# A Minibinder for the Glycine Cleavage System H Protein

An acidic protein surface poses a chemical dilemma. Its carboxylates are well served by water, yet they surround nonpolar groups that a partner could profitably bury. A binder must cover one kind of group without stranding the other. Here an 80-residue helical minibinder meets this problem on a bacterial glycine cleavage system H protein.

Target sequence: MEFPEDLYYSKEHTWVRLAAGKAVIGVTDHAQKELGAIVFADLPEDGADIEKNEILGSLESSKTVAEVVAPISGQVLKSNRDLEEDPSLINDDPYGNGWLVAMEIDDPDELEGLLNSVEYENFLEKKDARKEVKG

Starting binder: MTKAELLRLILLVYYYMARRFKRKGNTRKYERARRKFIKFYLRNRESSPEVREELKKLAEGNPDIKEFVEELIEEHKEEQ

Modelled complex:
């Protein structure tokens, strides 16, 4: 399972790439593995205002439909149009061509609440340990 | 990326927000971004040697950011 060191992560299994006051957002390798093969992505319109913890979009797999929770607040610059024709990019390249939304950041303080790669990996390990104990 | 690097990036975002709102003529949001920048900067600049080093990088190679920081520090002192 991949945890690129140049990204920040949410507990809702999104990643954030930062550049010059902008953010690119996608779902983690963990999230896409849990969802299975993605067949449809419902993403916001350019210019939409999104608040942290709101639903920014949804992903439909053969198993389920998952809501994508916004890790930060901002205005959508662009949704990834390539996902209209090939949503499997989310499975095949979640940290690259499988990106979902590019945004301008409205509240940079919210970045403090994100996890680095080590913290996210530890978060996943602690979740798995709790499941094993209860199981 | 370290916690210190994240703090520097947060300040850069506030700087770019201030520039954007100034260009748009949105004075209220411009002043809010400037106030948030200086409060966040002062809160964190003394937290560790690593943070101090990362905050020095804000002005390195960018005189506009250096001037922005110096002006806000001076304005903040006058408001005390």

All structures and effects described here are computed, and none has been confirmed by experiment.

At the outset, the binder's first helix lies across the target's Pro108 and Leu111, while its second faces the target's Asp109 and Glu112. Each trial mutates the current lead, initially the starting binder, and is compared with it.

## Trial 1: Val13 to Leu, Tyr14 to Phe, Lys36 to Glu

The calculation strongly disfavors this set, and no reliable pose emerges. In the current lead, Val13 nestles against the target's Gly21, Ile105 and Pro108, while Tyr14 and Lys36 engage its Asp109. Phe lacks the hydrogen-bonding hydroxyl, and Glu turns attraction into likely repulsion.

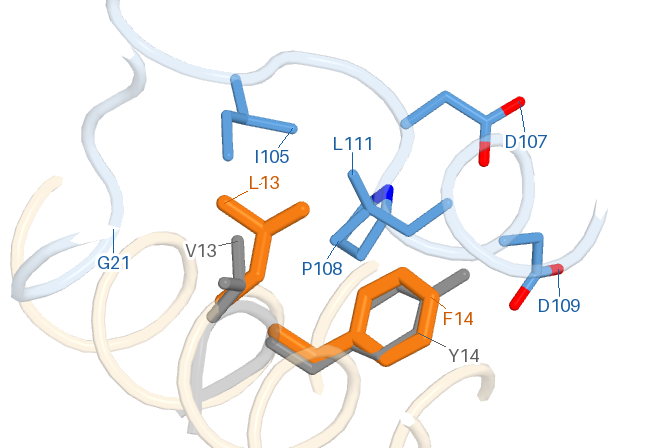
Val13 to Leu and Tyr14 to Phe, overlaid on the earlier pose near target Pro108 and Asp109, with old side chains gray, new ones orange and target residues blue. These views use one predicted model apiece and draw its polar contacts as dashes; some don't hold up in repeat predictions, and the text doesn't count them.

## Trial 2: Lys3 to Gly, Leu6 to Phe, Met17 to Asn

These mutations are disfavored, leaving the placement uncertain. Lys3 only grazes the target's Glu112, but Leu6 rests on its Tyr8 and Leu111, and Met17 on its Pro108. A bulky ring or a polar amide may suit these nonpolar surfaces poorly.

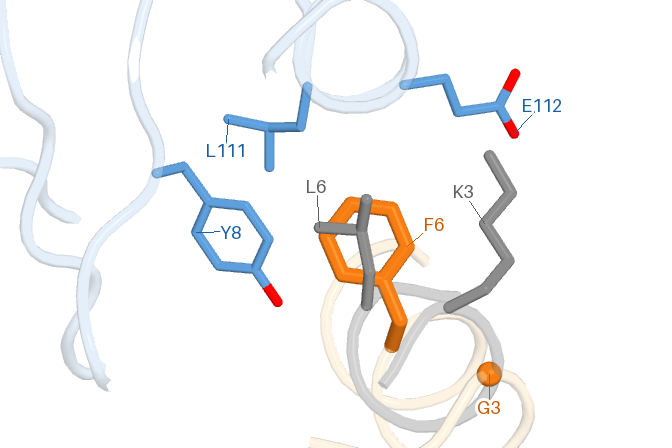
Leu6 to Phe and Lys3 to Gly, with target Tyr8, Leu111 and Glu112.

## Trial 3: Lys3 to Arg, Lys36 to Arg

The calculation favors this pair, which becomes the current lead. Arg3 forms a salt bridge with the target's Glu112, and position 36 switches from the target's Asp109 to its Asp107. The binder's Phe40 also settles against Asp109. Arginine's reach and broad guanidinium group plausibly suit these carboxylates.

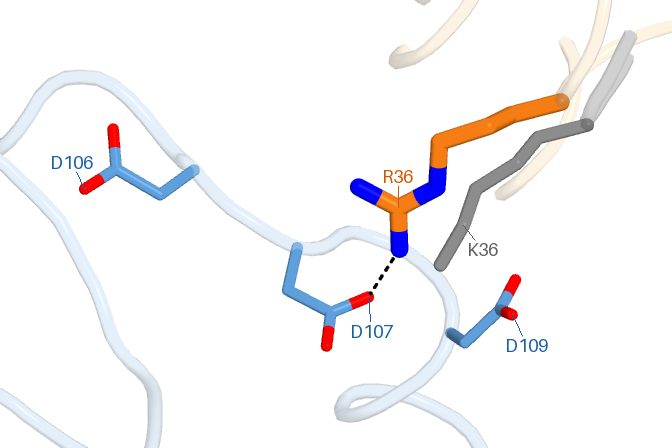
Lys36 to Arg, beside target Asp106, Asp107 and Asp109.

## Trial 4: Met1 to Ile, Leu6 to Phe, Arg36 to Ile

This combination is heavily disfavored and yields no dependable pose. Ile36 cannot keep the salt bridge to the target's Asp107, and both Met1 and Leu6, which lean on its Tyr8, change shape. Either lost charge or altered fit could be responsible.

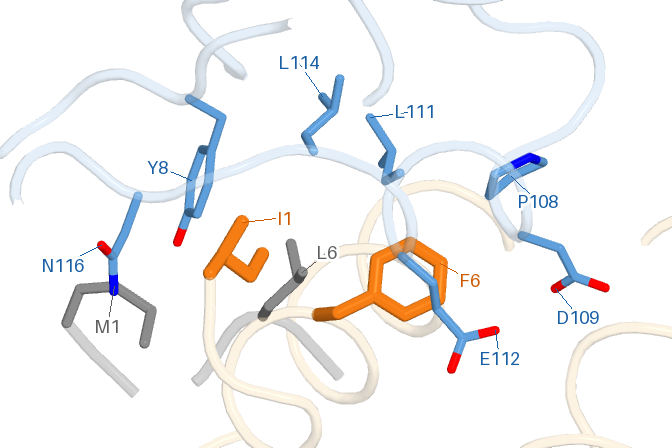
Met1 to Ile and Leu6 to Phe, overlaid on the earlier pose near target Tyr8 and Leu111.

## Trial 5: Val13 to Phe, Tyr14 to His, Tyr16 to Phe

The variant is disfavored, with its position unresolved. Phe13 may crowd valine's niche, and the shorter His14 may miss the target's Asp109. Phe16 keeps a ring that could still cover the target's Ala20.

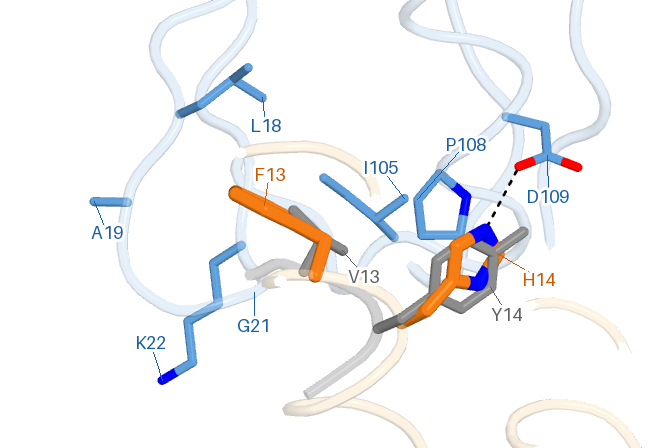
Val13 to Phe and Tyr14 to His, near target Gly21, Ile105, Pro108 and Asp109.

## Trial 6: Arg3 to Glu, Leu6 to Lys, Ile10 to Val

The calculation disfavors these by a wide margin and finds no convincing pose. Glu3 replaces a partner of the target's Glu112 with a like charge. Lys6 brings charge to a nonpolar patch, and Val10 offers less surface to the target's Pro108 and Leu111.

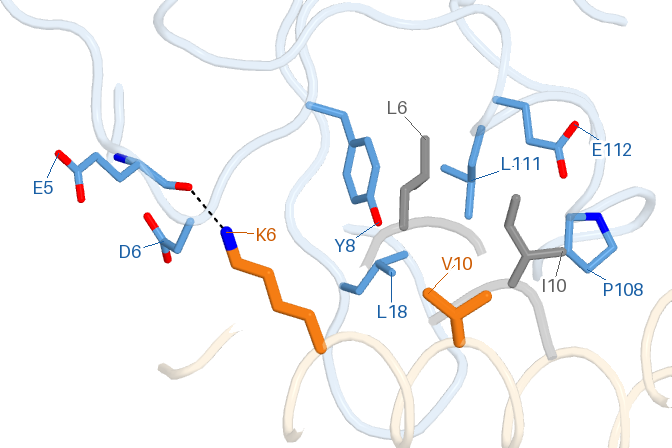
Ile10 to Val and Leu6 to Lys, near target Tyr8, Pro108 and Leu111.

## Trial 7: Tyr16 to Leu, Arg36 to Glu, Arg43 to Tyr

This set is strongly disfavored, and its docking is uncertain. In the current lead, Arg36 pairs with the target's Asp107, and Arg43 with its Asp109 and Glu112. Losing these cations probably matters, although the ring over the target's Ala20 also disappears.

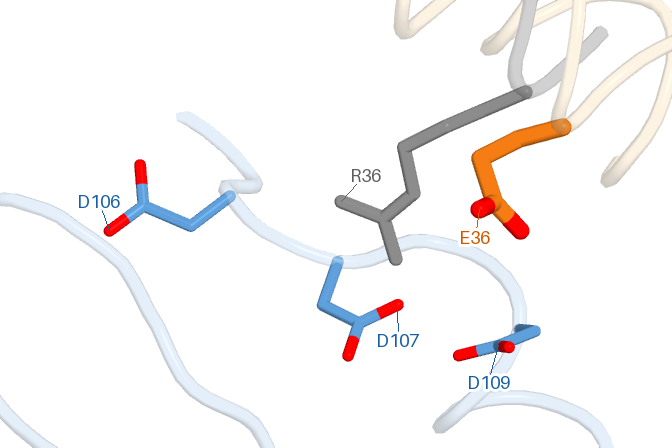
Arg36 to Glu, beside target Asp106, Asp107 and Asp109.

## Trial 8: Met1 to Pro

This single mutation is favored and carried forward. Pro1 keeps the contact with the target's Tyr8 and adds a backbone hydrogen bond to its Asn116. The binder's Arg3 trades its salt bridge with the target's Glu112 for one with Glu119, and hydrogen-bonds to the target's Leu114 backbone. The gain seems to come from reseating the N-terminus.

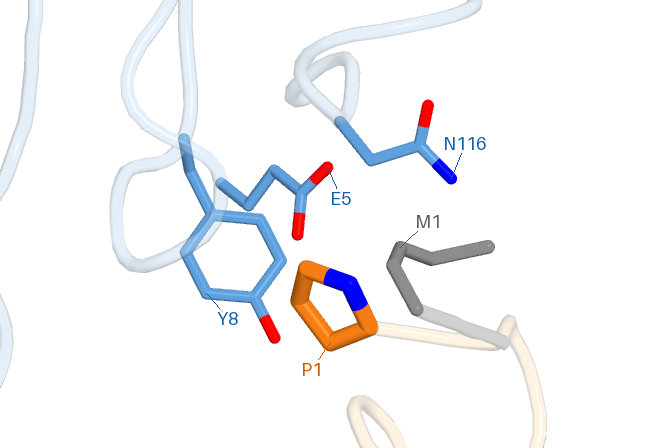
Met1 to Pro, with target Glu5, Tyr8 and Asn116.

## Trial 9: Ile10 to Leu, Val13 to Ala, Tyr14 to Arg

The calculation weighs heavily against this trio, giving no trustworthy pose. All three original residues touch the target's Pro108. Leu branches differently, Ala is smaller, and Arg gives up the ring. A potential charge partner for the target's Asp109 apparently cannot offset the altered packing.

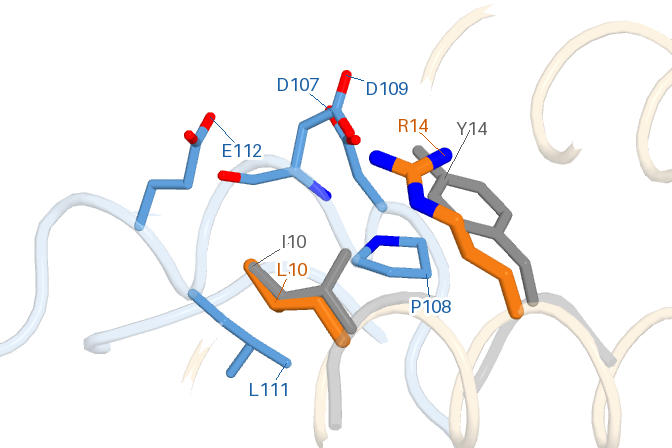
Tyr14 to Arg and Ile10 to Leu, overlaid on the earlier pose near target Pro108, Asp109 and Leu111.

## Trial 10: Pro1 to Arg, Arg3 to Lys, Leu9 to Ala

Together these are favored, giving a new current lead. Arg1 retains the target's Tyr8 and Asn116, adds contact with its Asp6 and hydrogen-bonds to its Glu5 backbone. Lys3 pairs with the target's Glu112 instead of Glu119, and Ala9 largely withdraws from Tyr8. Arg1's wider reach may outweigh the losses, but its effect is not isolated.

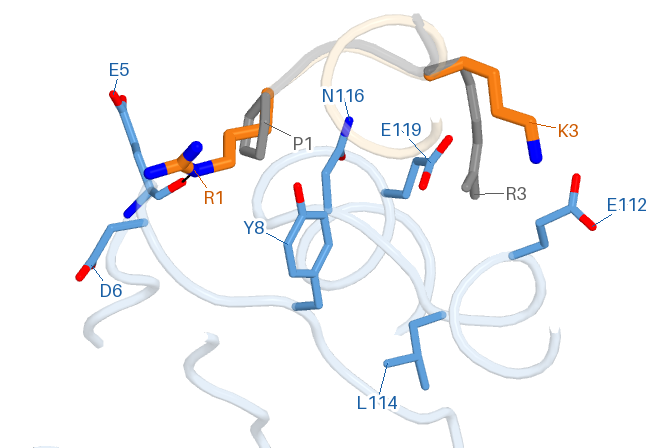
Pro1 to Arg and Arg3 to Lys, with target Glu5, Asp6, Tyr8, Glu112 and Glu119.

## Trial 11: Arg1 to His, Ile10 to Leu, Phe40 to Asp

This variant is disfavored. The binder shifts, and neither His1 nor Asp40 holds a steady contact. Leu10 keeps the target's Leu111 but moves from its Pro108 and Glu112 to its Leu18. Asp40 may be repelled by the target's Asp109 and Glu112, against which Phe40 rests in the current lead.

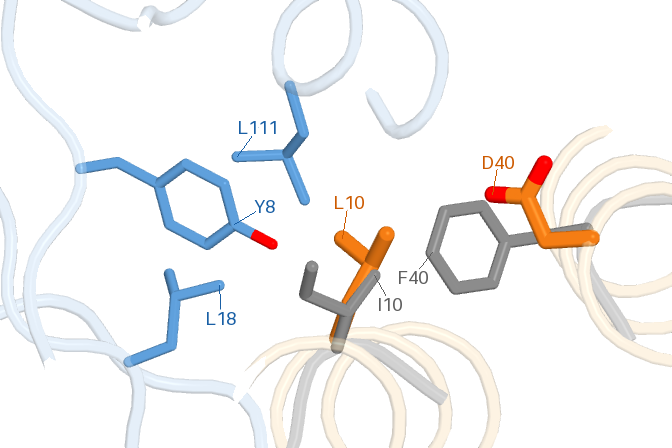
Ile10 to Leu and Phe40 to Asp, with the old binder overlaid on the new pose near target Tyr8, Leu18 and Leu111.

## Trial 12: Ile10 to Tyr, Tyr16 to Phe, Met17 to Tyr

The calculation sharply disfavors these aromatic replacements. Phe16 and Tyr17 keep their predecessors' partners. Tyr10 gains a hydrogen bond to the target's Glu112 but leaves its Pro108, and the shifted binder loses Arg1's hold on the target's Tyr8 and Asn116. The added bulk may displace the helix.

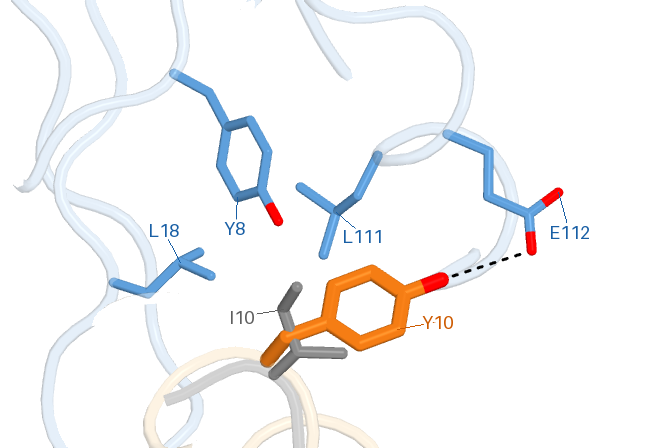
Ile10 to Tyr, with the old binder overlaid on the new pose near target Tyr8, Leu111 and Glu112.

## Trial 13: Arg1 to Tyr, Leu6 to Gln

The pair is strongly disfavored, and no pose is credible. Tyr1 removes a cation beside the target's Glu5 and Asp6, while Gln6 places an amide where leucine covers the target's Tyr8 and Leu111. Either could loosen this end of the interface.

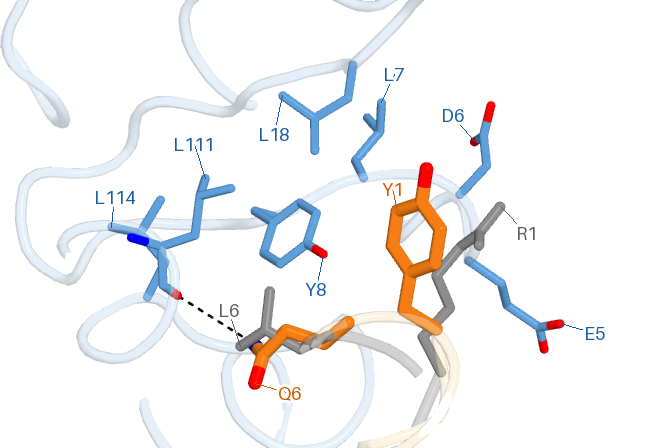
Arg1 to Tyr and Leu6 to Gln, near target Glu5, Asp6, Tyr8 and Leu111.

## Trial 14: Val13 to Tyr

Even alone, this mutation is heavily disfavored, leaving no reliable pose. The space bounded by the target's Gly21, Ile105 and Pro108 probably cannot hold a phenol ring. The earlier Leu, Phe and Ala variants are consistent with a valine-sized niche, though each carries other mutations.

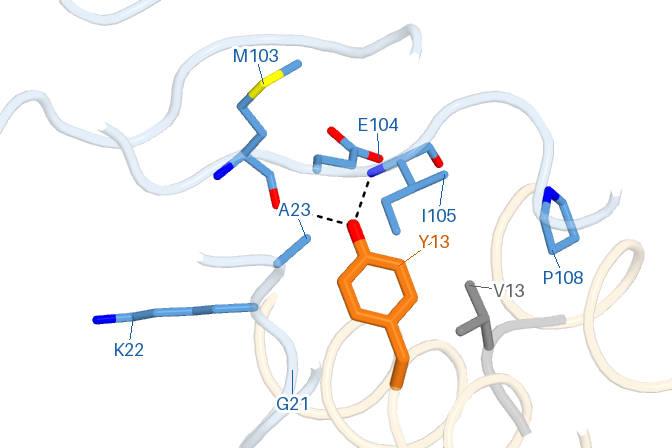
Val13 to Tyr, among target Gly21, Ile105 and Pro108.

## Trial 15: Thr2 to Ser, Lys3 to Arg, Asn44 to Lys

The calculation favors this set, and it becomes the current lead. Position 2 stays clear of the target. Arg3 pairs with the target's Glu119 and hydrogen-bonds to its Glu112 and Leu114 backbone. Lys44, replacing an unengaged Asn, takes over the salt bridge to Glu112, from which the binder's Phe40 withdraws. Serving both carboxylates at once may explain the gain.

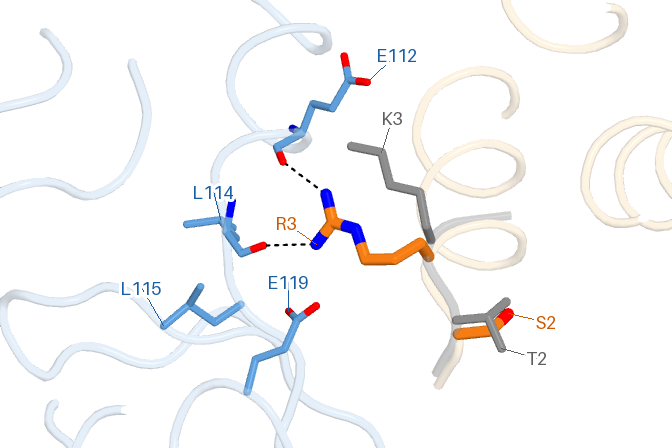
Lys3 to Arg and Thr2 to Ser, near target Glu112, Leu114 and Glu119.

## Trial 16: Arg1 to Pro, Glu53 to Arg, Ala59 to Gln

These mutations are disfavored. Pro1 keeps the target's Tyr8 and Asn116 but loses its Asp6, and the binder's Tyr16 leaves the target's Gly21. Positions 53 and 59, in the third helix, have no steady target contact before or after, so the contacts offer only a partial explanation.

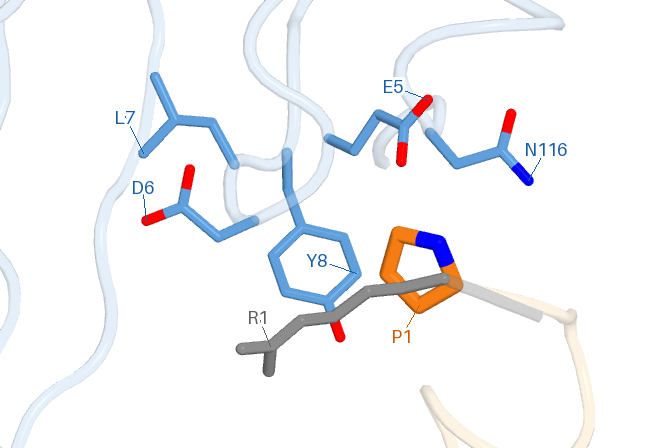
Arg1 to Pro, with target Asp6, Tyr8 and Asn116.

## What the target asks of a binder

The best design comes from trial 15. The calculation strongly favors it over the start and places it with confidence. It carries Met1 to Arg, Thr2 to Ser, Lys3 to Arg, Leu9 to Ala, Lys36 to Arg and Asn44 to Lys.

Final binder: RSRAELLRAILLVYYYMARRFKRKGNTRKYERARRRFIKFYLRKRESSPEVREELKKLAEGNPDIKEFVEELIEEHKEEQ

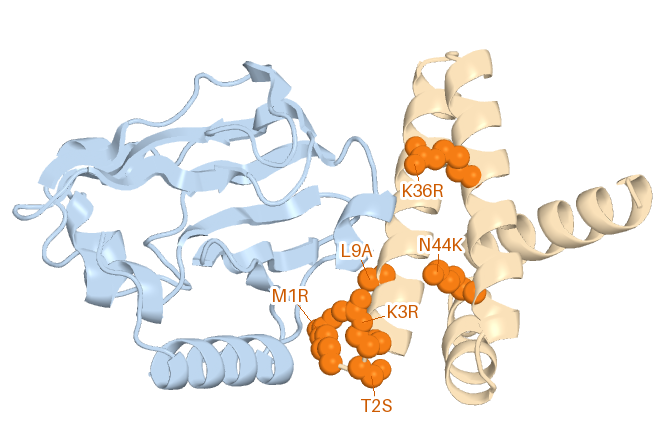
The final complex, with the target pale blue, the binder pale orange and side chains that differ from the start as orange spheres.

The predictions favor a closely fitted nonpolar stripe on the binder's first helix. Leu6 covers the target's Tyr8 and Leu111, Ile10 spans its Pro108 and Leu111, and Val13 fills the niche beside its Gly21. The binder's Tyr14 supplies a ring for the target's Pro108 and a hydroxyl for Asp109, while the binder's Tyr16 and Met17 extend the cover. Every variant altering these positions is disfavored, although only Val13 is tested alone.

Around that stripe, the predictions favor long cations: Arg1 beside the target's Asp6, Arg3 at Glu119, Arg20 at Glu104, Arg36 at Asp107 and Asp109, and Lys44 at Glu112. They argue against acidic residues at binder positions 3, 36 and 40, polar groups at 6, and changes of size or branching at 10 and 13.